Fitting a nanobody to the inhibitor I9 domain of a fungal protease

A protein surface that mixes greasy and polar side chains poses a chemical problem: a binder gains by covering the greasy ones, but pays for each polar group it strips of water without supplying a partner. The inhibitor I9 domain of the subtilisin-like protease CPC735_003880 from Coccidioides posadasii offers such a site, mostly helical, with aromatic rings among serines, alanines and charged residues. All structures and binding outcomes here come from computation, not experiment.

The target sequence is: RYIVTLKDGITQEDIEYHKSWVASVHRSNLAAATAAGRPRLETEGIRKFFQIHKMNAYSGAFDDQTAEDIRRNPYVKSVTPDRKVYLA

The starting nanobody is: QVQLQESGGGLVQAGGSLRLSCTTSGFTGDDYIVSWFRQAPGEEREFVGRIILLTDSTRYADSVKGRFTISRDNAKNTFYLQMNSLKTEDTAVYYCAAHNPRTGEDYWGQGTQVTVSS

Structure prediction before any mutation:
């Protein structure tokens, strides 16, 4: 599992777009894994969004490839493994 | 309107190389996911590889990894599939497709035939 923190100043419209983009990337990565004959490990995707003050973040169940693709997204500030750390 | 057109297919001997082109028009952003699929007669359509335009990330099916490479030329609005070390089992109609994450819409080209002879 991973925690994704978005950059400051992101609008609600950008958040909805980001959700759609993540879903599309996740689906594409699952399709690639299925073609390779590998068992699907974790397919849930985005789980919970957190809006604390101006910070936007979410937790999600992604494979390592999807987490890396998300880390490279220009709206994304950070992607960290979910070690059950409380948010600020 | 989004359009994709494949070209560059043909007959090639096993062990040879071929480069397919996918010329695109009508993209409304730099965030599409562009994919290559292939389909042999009587078979299901098979994922080959994809590039995520927003991040330039590529991924390939295991059956082609190390032999096939996706690249892009933004000046020509063209994506390439470089196919090396071709095998007879690579024989198929190859399709490029684009997925728009904002709308969920998929767009497909008409396909180009690749035939690998032994």
């Amino acid at each position: 599992r991973y925690i994704v923190t978005l950059k400051d100043g992101i609008t609600q419209e950008d958040i909805e777009y980001h959700k759609s983009w993540v879903a599309s990337v996740h689906r594409s990565n699952l399709a690639a894994a299925t073609a390779a004959g590998r068992p699907r490990l974790e397919t849930e995707g985005i789980r919970k969004f957190f809006q604390i003050h101006k910070m936007n973040a979410y937790s999600g169940a992604f494979d390592d490839q999807t987490a890396e693709d998300i880390r490279r997204n220009p709206y994304v500030k950070s992607v960290t493994p979910d070690r059950k750390v409380y948010l600020a | 309107q989004v359009q994709l057109q494949e070209s560059g297919g043909g007959l090639v001997q096993a062990g040879g190389s071929l480069r397919l082109s996918c010329t695109t028009s009508g993209f409304t952003g730099d965030d599409y996911i562009v994919s290559w699929f292939r389909q042999a007669p009587g078979e299901e359509r098979e994922f080959v590889g994809r590039i995520i335009l927003l991040t330039d990330s590529t991924r390939y099916a295991d059956s082609v990894k190390g032999r096939f490479t996706i690249s892009r030329d933004n000046a020509k609005n063209t994506f390439y599939l470089q196919m090396n070390s071709l095998k007879t089992e690579d024989t198929a109609v190859y399709y490029c497709a684009a997925h728009n994450p904002r709308t969920g819409e998929d767009y497909w080209g008409q396909g180009t035939q690749v035939t690998v002879s032994s």

Residues are numbered sequentially along each chain, without an antibody numbering scheme. In the starting model, the binder's CDR1 and CDR3 loops meet the target helix bearing Y17, W21 and S24. CDR2 reaches from that helix to target D69, R72 and P74, and framework F47 rests against target A32. Every swap changes a binder residue in the template, meaning the best design so far.

Trial 1 combines I33→F in CDR1 with R50→Y in CDR2. The isoleucine lies against target S24 and V25, while the arginine hydrogen-bonds to target N29 and forms a salt bridge with D69. Computed binding goes down, and the template stays. The variant cannot be placed reliably on the target. Two rings may crowd the helix, but neither can be blamed individually.

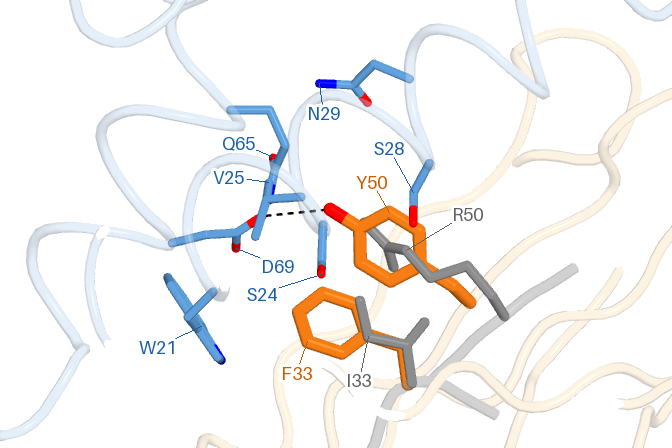
I33→F and R50→Y near target S24, V25, N29 and D69, with old side chains gray, new ones orange and target residues blue. In every panel, a dashed line is a polar contact in that particular model; only those that persist from model to model count as bonds in the text.

Trial 2 makes D106→T at a CDR3 position with no consistent target contact. Computed binding is about the same, so the aspartate remains. The modelled placement is uncertain, leaving the threonine's role unknown.

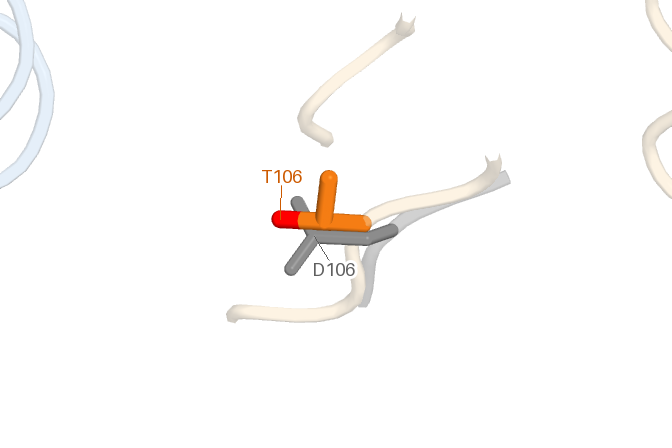
D106→T, with no target residue close enough to draw.

Trial 3 tries R50→Q, removing the charge from the partner of target N29 and D69. Predicted binding hardly changes, and the swap is not kept. Glutamine preserves the hydrogen bond to N29 but loses the salt bridge, while binder D106 gains one with target R27. Either the original bridge contributes little or new contacts elsewhere compensate.

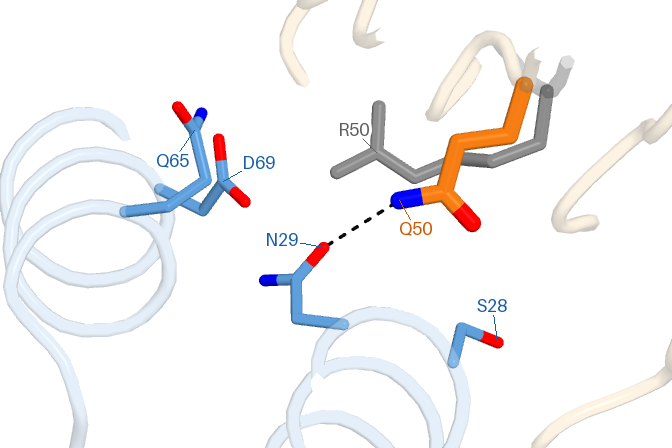
R50→Q beside target S28, N29, Q65 and D69.

In trial 4, P101→F replaces a CDR3 proline that rests against target W21. The variant is predicted to bind more weakly and is set aside. Its contacts cannot be assigned with confidence. Proline is compact and restrains the backbone, so phenylalanine may both crowd the tryptophan and loosen the loop.

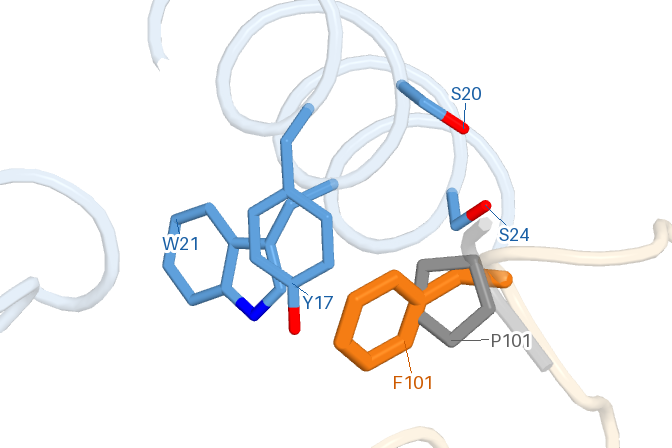
P101→F beside target Y17, S20, W21 and S24.

Trial 5 makes T28→S in CDR1, where the threonine has no lasting contact with the target. Computed binding holds level, and the template is unchanged. Serine finds no partner either, and losing a methyl group outside the interface probably matters little.

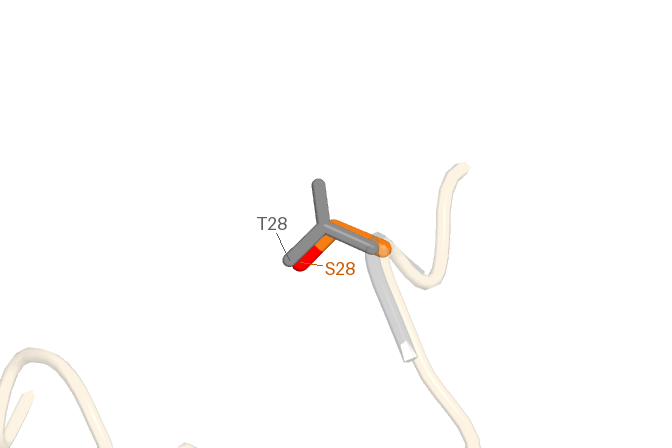
T28→S, with no target residue within drawing range.

Trial 6 introduces S57→Q in CDR2, replacing a serine that hydrogen-bonds to target D69. Computed binding goes up sharply, and this design becomes the template. Glutamine keeps the bond and also lies against target D69 and R72. Elsewhere, binder R59 gains a hydrogen bond to target N29, binder H99 settles against target S24, and binder D106 pairs with target R27. The longer side chain probably fills space while remaining polar enough for its charged neighbors, and may help seat the other loops.

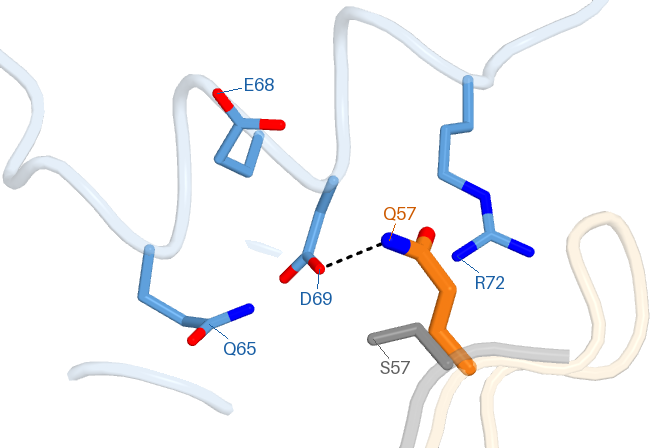
S57→Q beside target Q65, E68, D69 and R72.

Trial 7 pairs G29→N in CDR1 with T55→I in CDR2. The glycine has no regular partner, whereas the threonine touches target W21 and R72. The design is predicted to bind more tightly, and both swaps enter the template. The new asparagine makes no stable target contact. Isoleucine keeps W21 and R72 and reaches D69, although binder Q57 loses its hold on that aspartate. Better nonpolar cover for the tryptophan is a plausible cause, but the swaps are not tested separately.

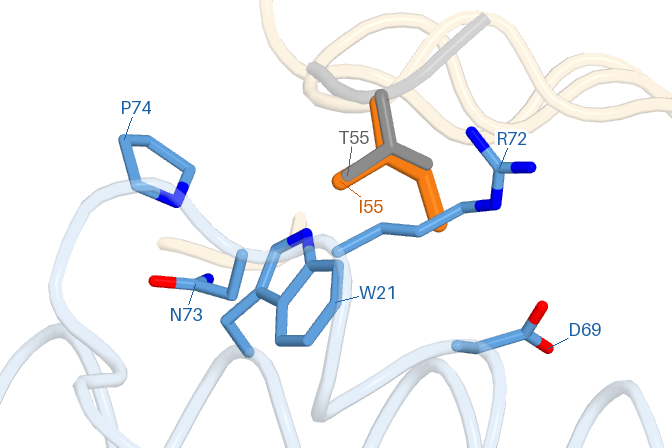
T55→I among target W21, D69, R72, N73 and P74.

Trial 8 combines D31→V with I55→V. The CDR1 aspartate touches and hydrogen-bonds to target Y17, and the isoleucine meets target W21, D69 and R72. Computed binding goes down steeply, so neither swap is kept. Binder V31 still touches Y17 but has no side-chain hydrogen bond to offer, and binder V55 exchanges target D69 for N73. The lost bond, the shorter side chain at 55, or both could be responsible.

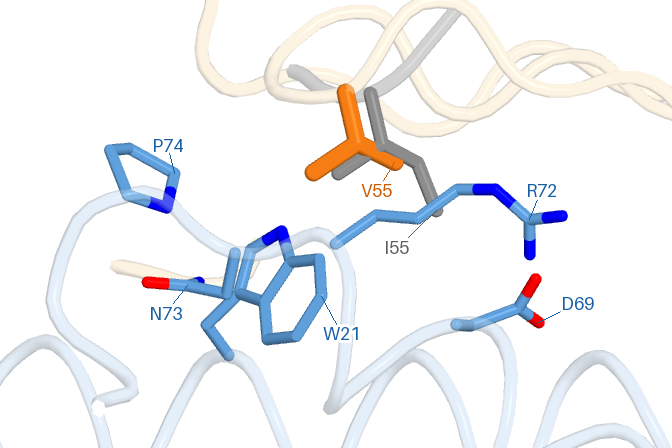
I55→V among target W21, D69, R72, N73 and P74.

Trial 9 makes I52→A and L54→T in CDR2. Both original residues lie against target W21, with the isoleucine also reaching V25 and D69, and the leucine P74. The variant is predicted to bind far more weakly and is dropped. Alanine holds none of the old contacts, while threonine keeps both neighbors and adds a hydrogen bond to W21. That bond apparently cannot repay the loss of nonpolar bulk around the ring.

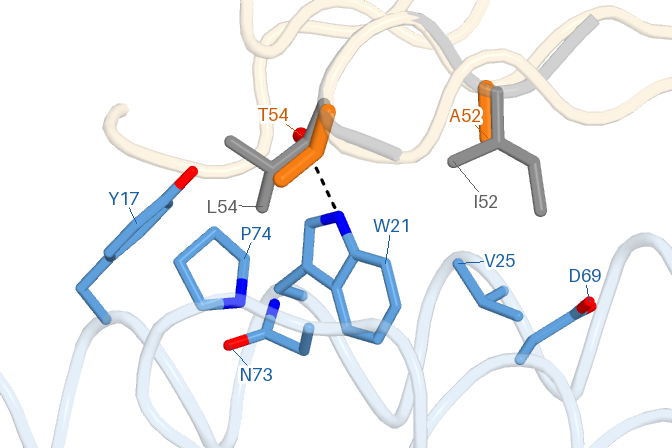
I52→A and L54→T near target W21, V25, D69 and P74.

In trial 10, I33→L moves the branch point of the side chain facing target S24 and V25. Computed binding is essentially unchanged, and isoleucine stays. Leucine touches the same residues, suggesting some tolerance of shape. Binder R50 loses its bridge to target D69 and bonds to target S28, another hint that the bridge is replaceable.

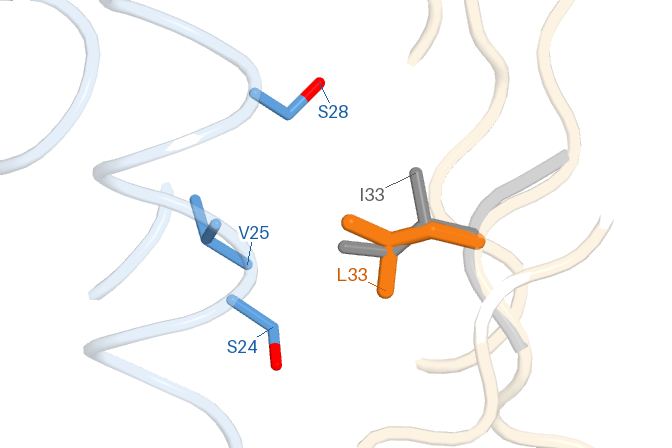
I33→L beside target S24, V25 and S28.

Trial 11 joins L54→V to I55→H, changing residues that together cover target W21, D69, R72 and P74. Computed binding goes down a long way, and the template stands. No dependable arrangement of the complex emerges. Shortening one side chain and making its neighbor a polar ring may spoil the fit around W21, though their effects cannot be separated.

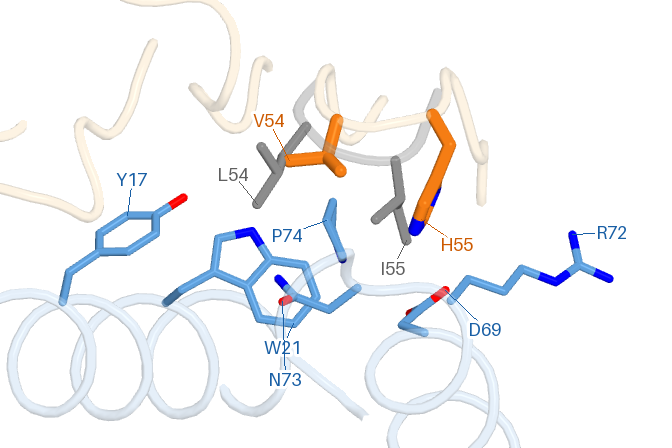
L54→V and I55→H near target W21, D69, R72 and P74.

Trial 12 tries I33→V, trimming the residue that meets target S24 and V25. Predicted binding stays about level, and the swap is not adopted. Valine gives up those contacts and only grazes target S28, while binder H99 gains contact with target R27. Close packing at position 33 therefore seems to contribute little.

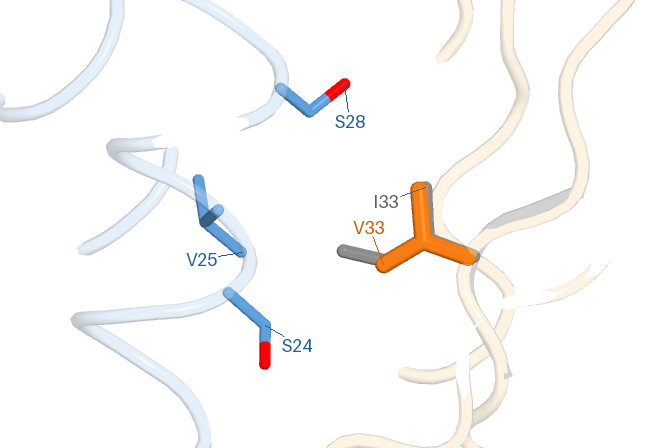
I33→V beside target S24, V25 and S28.

Trial 13 makes R102→A in CDR3, where arginine lies against target Y17. The design is predicted to bind more weakly, so arginine remains. Alanine still touches the tyrosine, and binder I52 loses contact with target D69. A methyl group probably covers the ring less well than arginine, whose positive charge can also interact favorably with an aromatic face.

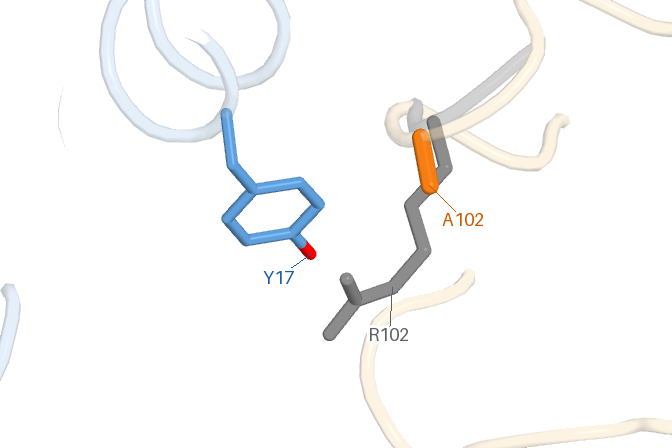
R102→A beside target Y17.

Trial 14 combines H99→Y and R102→M in CDR3. The histidine touches target S24 and hydrogen-bonds to it and to R27, while the arginine meets target Y17. Computed binding goes down markedly, and both swaps are discarded. The model is too uncertain to show new contacts. Tyrosine may be too large for its site, and methionine lacks arginine's charge, but either explanation is tentative.

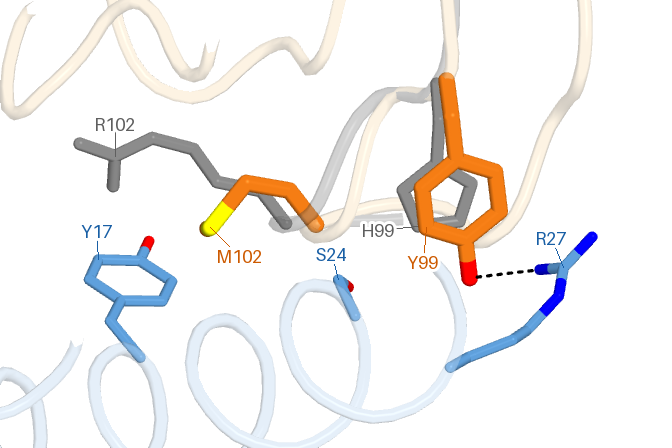
H99→Y and R102→M near target Y17, S24 and R27.

Trial 15 changes the same partner of target S24 and R27 with H99→N alone. Computed binding goes up, and the swap joins the template. Asparagine retains only the hydrogen bond to S24, so the contacts do not explain the gain. A small neutral amide may simply fit against the helix with less strain than a ring.

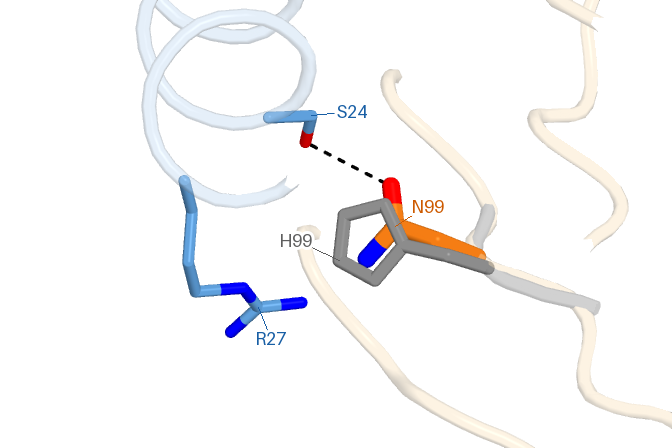
H99→N beside target S24 and R27.

In trial 16, S35→H enlarges a CDR1 residue that just brushes target S28. Computed binding shows no real change, and serine is retained. Histidine presses against S28 and hydrogen-bonds to it, but binder R59 loses its bond to the backbone of target N29. The gains and losses may cancel.

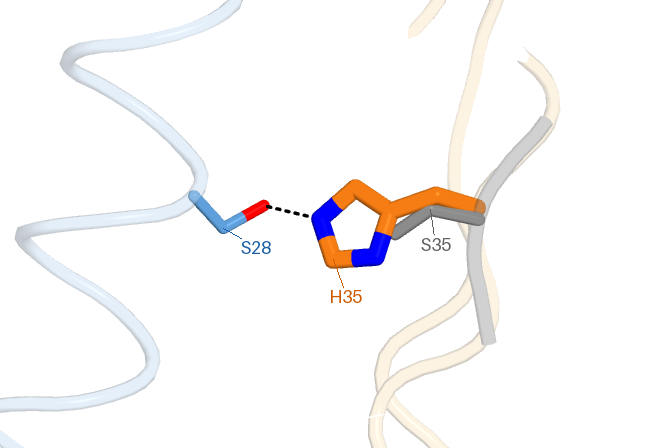
S35→H beside target S28.

Trial 17 pairs R50→N with Q57→Y. The arginine engages target N29 and D69, and the glutamine rests against target R72. This variant is predicted to bind much more weakly and is set aside. Asparagine bonds to target S28 instead of the old partners, while tyrosine keeps R72. Binder F47 loses target A31, and binder R59 loses its bond to the target N29 backbone. A shorter reach at 50, a ring at 57, or both may unseat the binder.

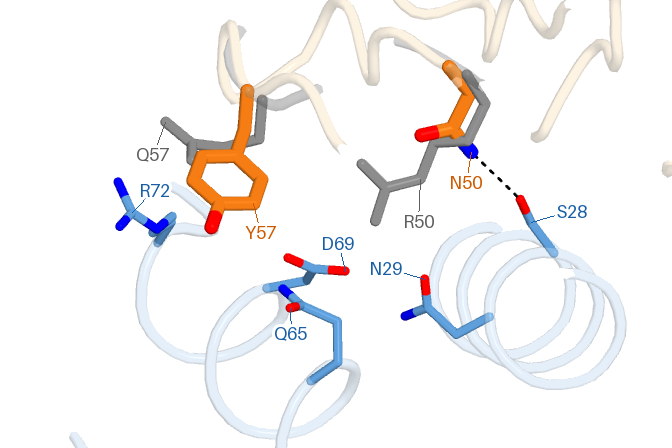
R50→N and Q57→Y near target S28, N29, D69 and R72.

Trial 18 makes Q57→F alone, again replacing the glutamine beside target R72. Computed binding goes down, so glutamine stays. Phenylalanine still touches R72, yet binder F47 and R59 lose the same contacts as in trial 17. The repetition suggests that a rigid ring here shifts the binder along the site in a way that flexible glutamine does not.

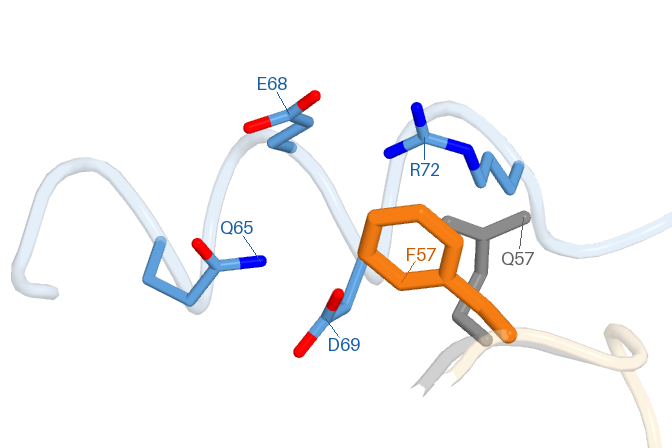
Q57→F beside target Q65, E68, D69 and R72.

Trial 19 tries R102→F at the arginine that lies against target Y17. The design is predicted to bind far more weakly, and the template is kept. The two rings touch, but binder P101 loses its backbone hydrogen bond to target S20 and comes against S24. Accommodating the ring may displace CDR3, which could explain why phenylalanine seems to cost more than alanine.

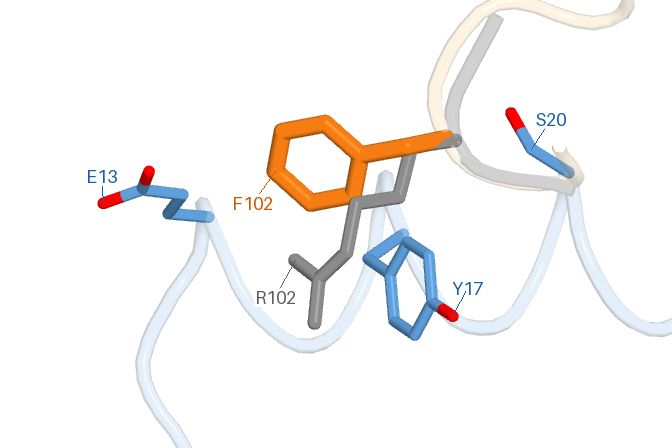
R102→F near target E13, Y17 and S20.

The best design overall carries G29→N, T55→I, S57→Q and H99→N. It is predicted to bind far more tightly than the starting nanobody, and its interface is modelled with confidence.

Its sequence is: QVQLQESGGGLVQAGGSLRLSCTTSGFTNDDYIVSWFRQAPGEEREFVGRIILLIDQTRYADSVKGRFTISRDNAKNTFYLQMNSLKTEDTAVYYCAANNPRTGEDYWGQGTQVTVSS

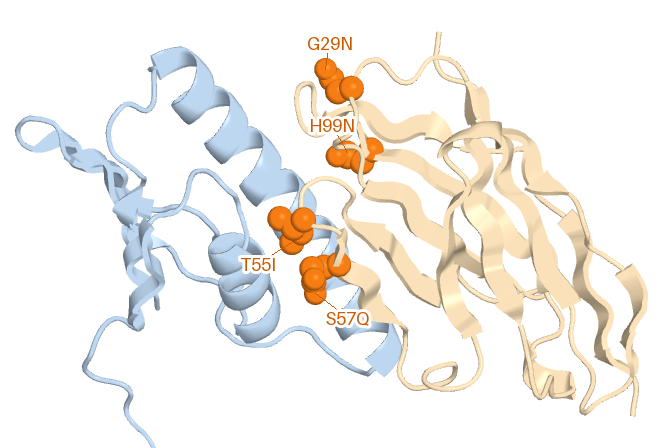
The final complex, with the target pale blue, the binder pale orange and side chains that differ from the start as orange spheres.

The predictions favor a binder that surrounds target W21 with nonpolar side chains, supplied here by I52, L54, I55 and P101. Around this center they favor amides: glutamine at 57 beside target R72, the source of the largest gain, and asparagine at 99 bonded to target S24. Target Y17 is best served, among the residues tried, by aspartate at 31 and arginine at 102. Binder R50 and R59 bond to target N29, binder D106 pairs with target R27, and binder F47 covers target A31 and A32.

The models tolerate isoleucine, leucine or valine at binder position 33, glutamine at 50 and histidine at 35. They disfavor phenylalanine at 57, 101 or 102, and alanine at 102. Paired swaps also caution, less specifically, against rings at 33, 50 and 99, against losing the hydrogen bond at 31, and against making the CDR2 residues around target W21 smaller or more polar.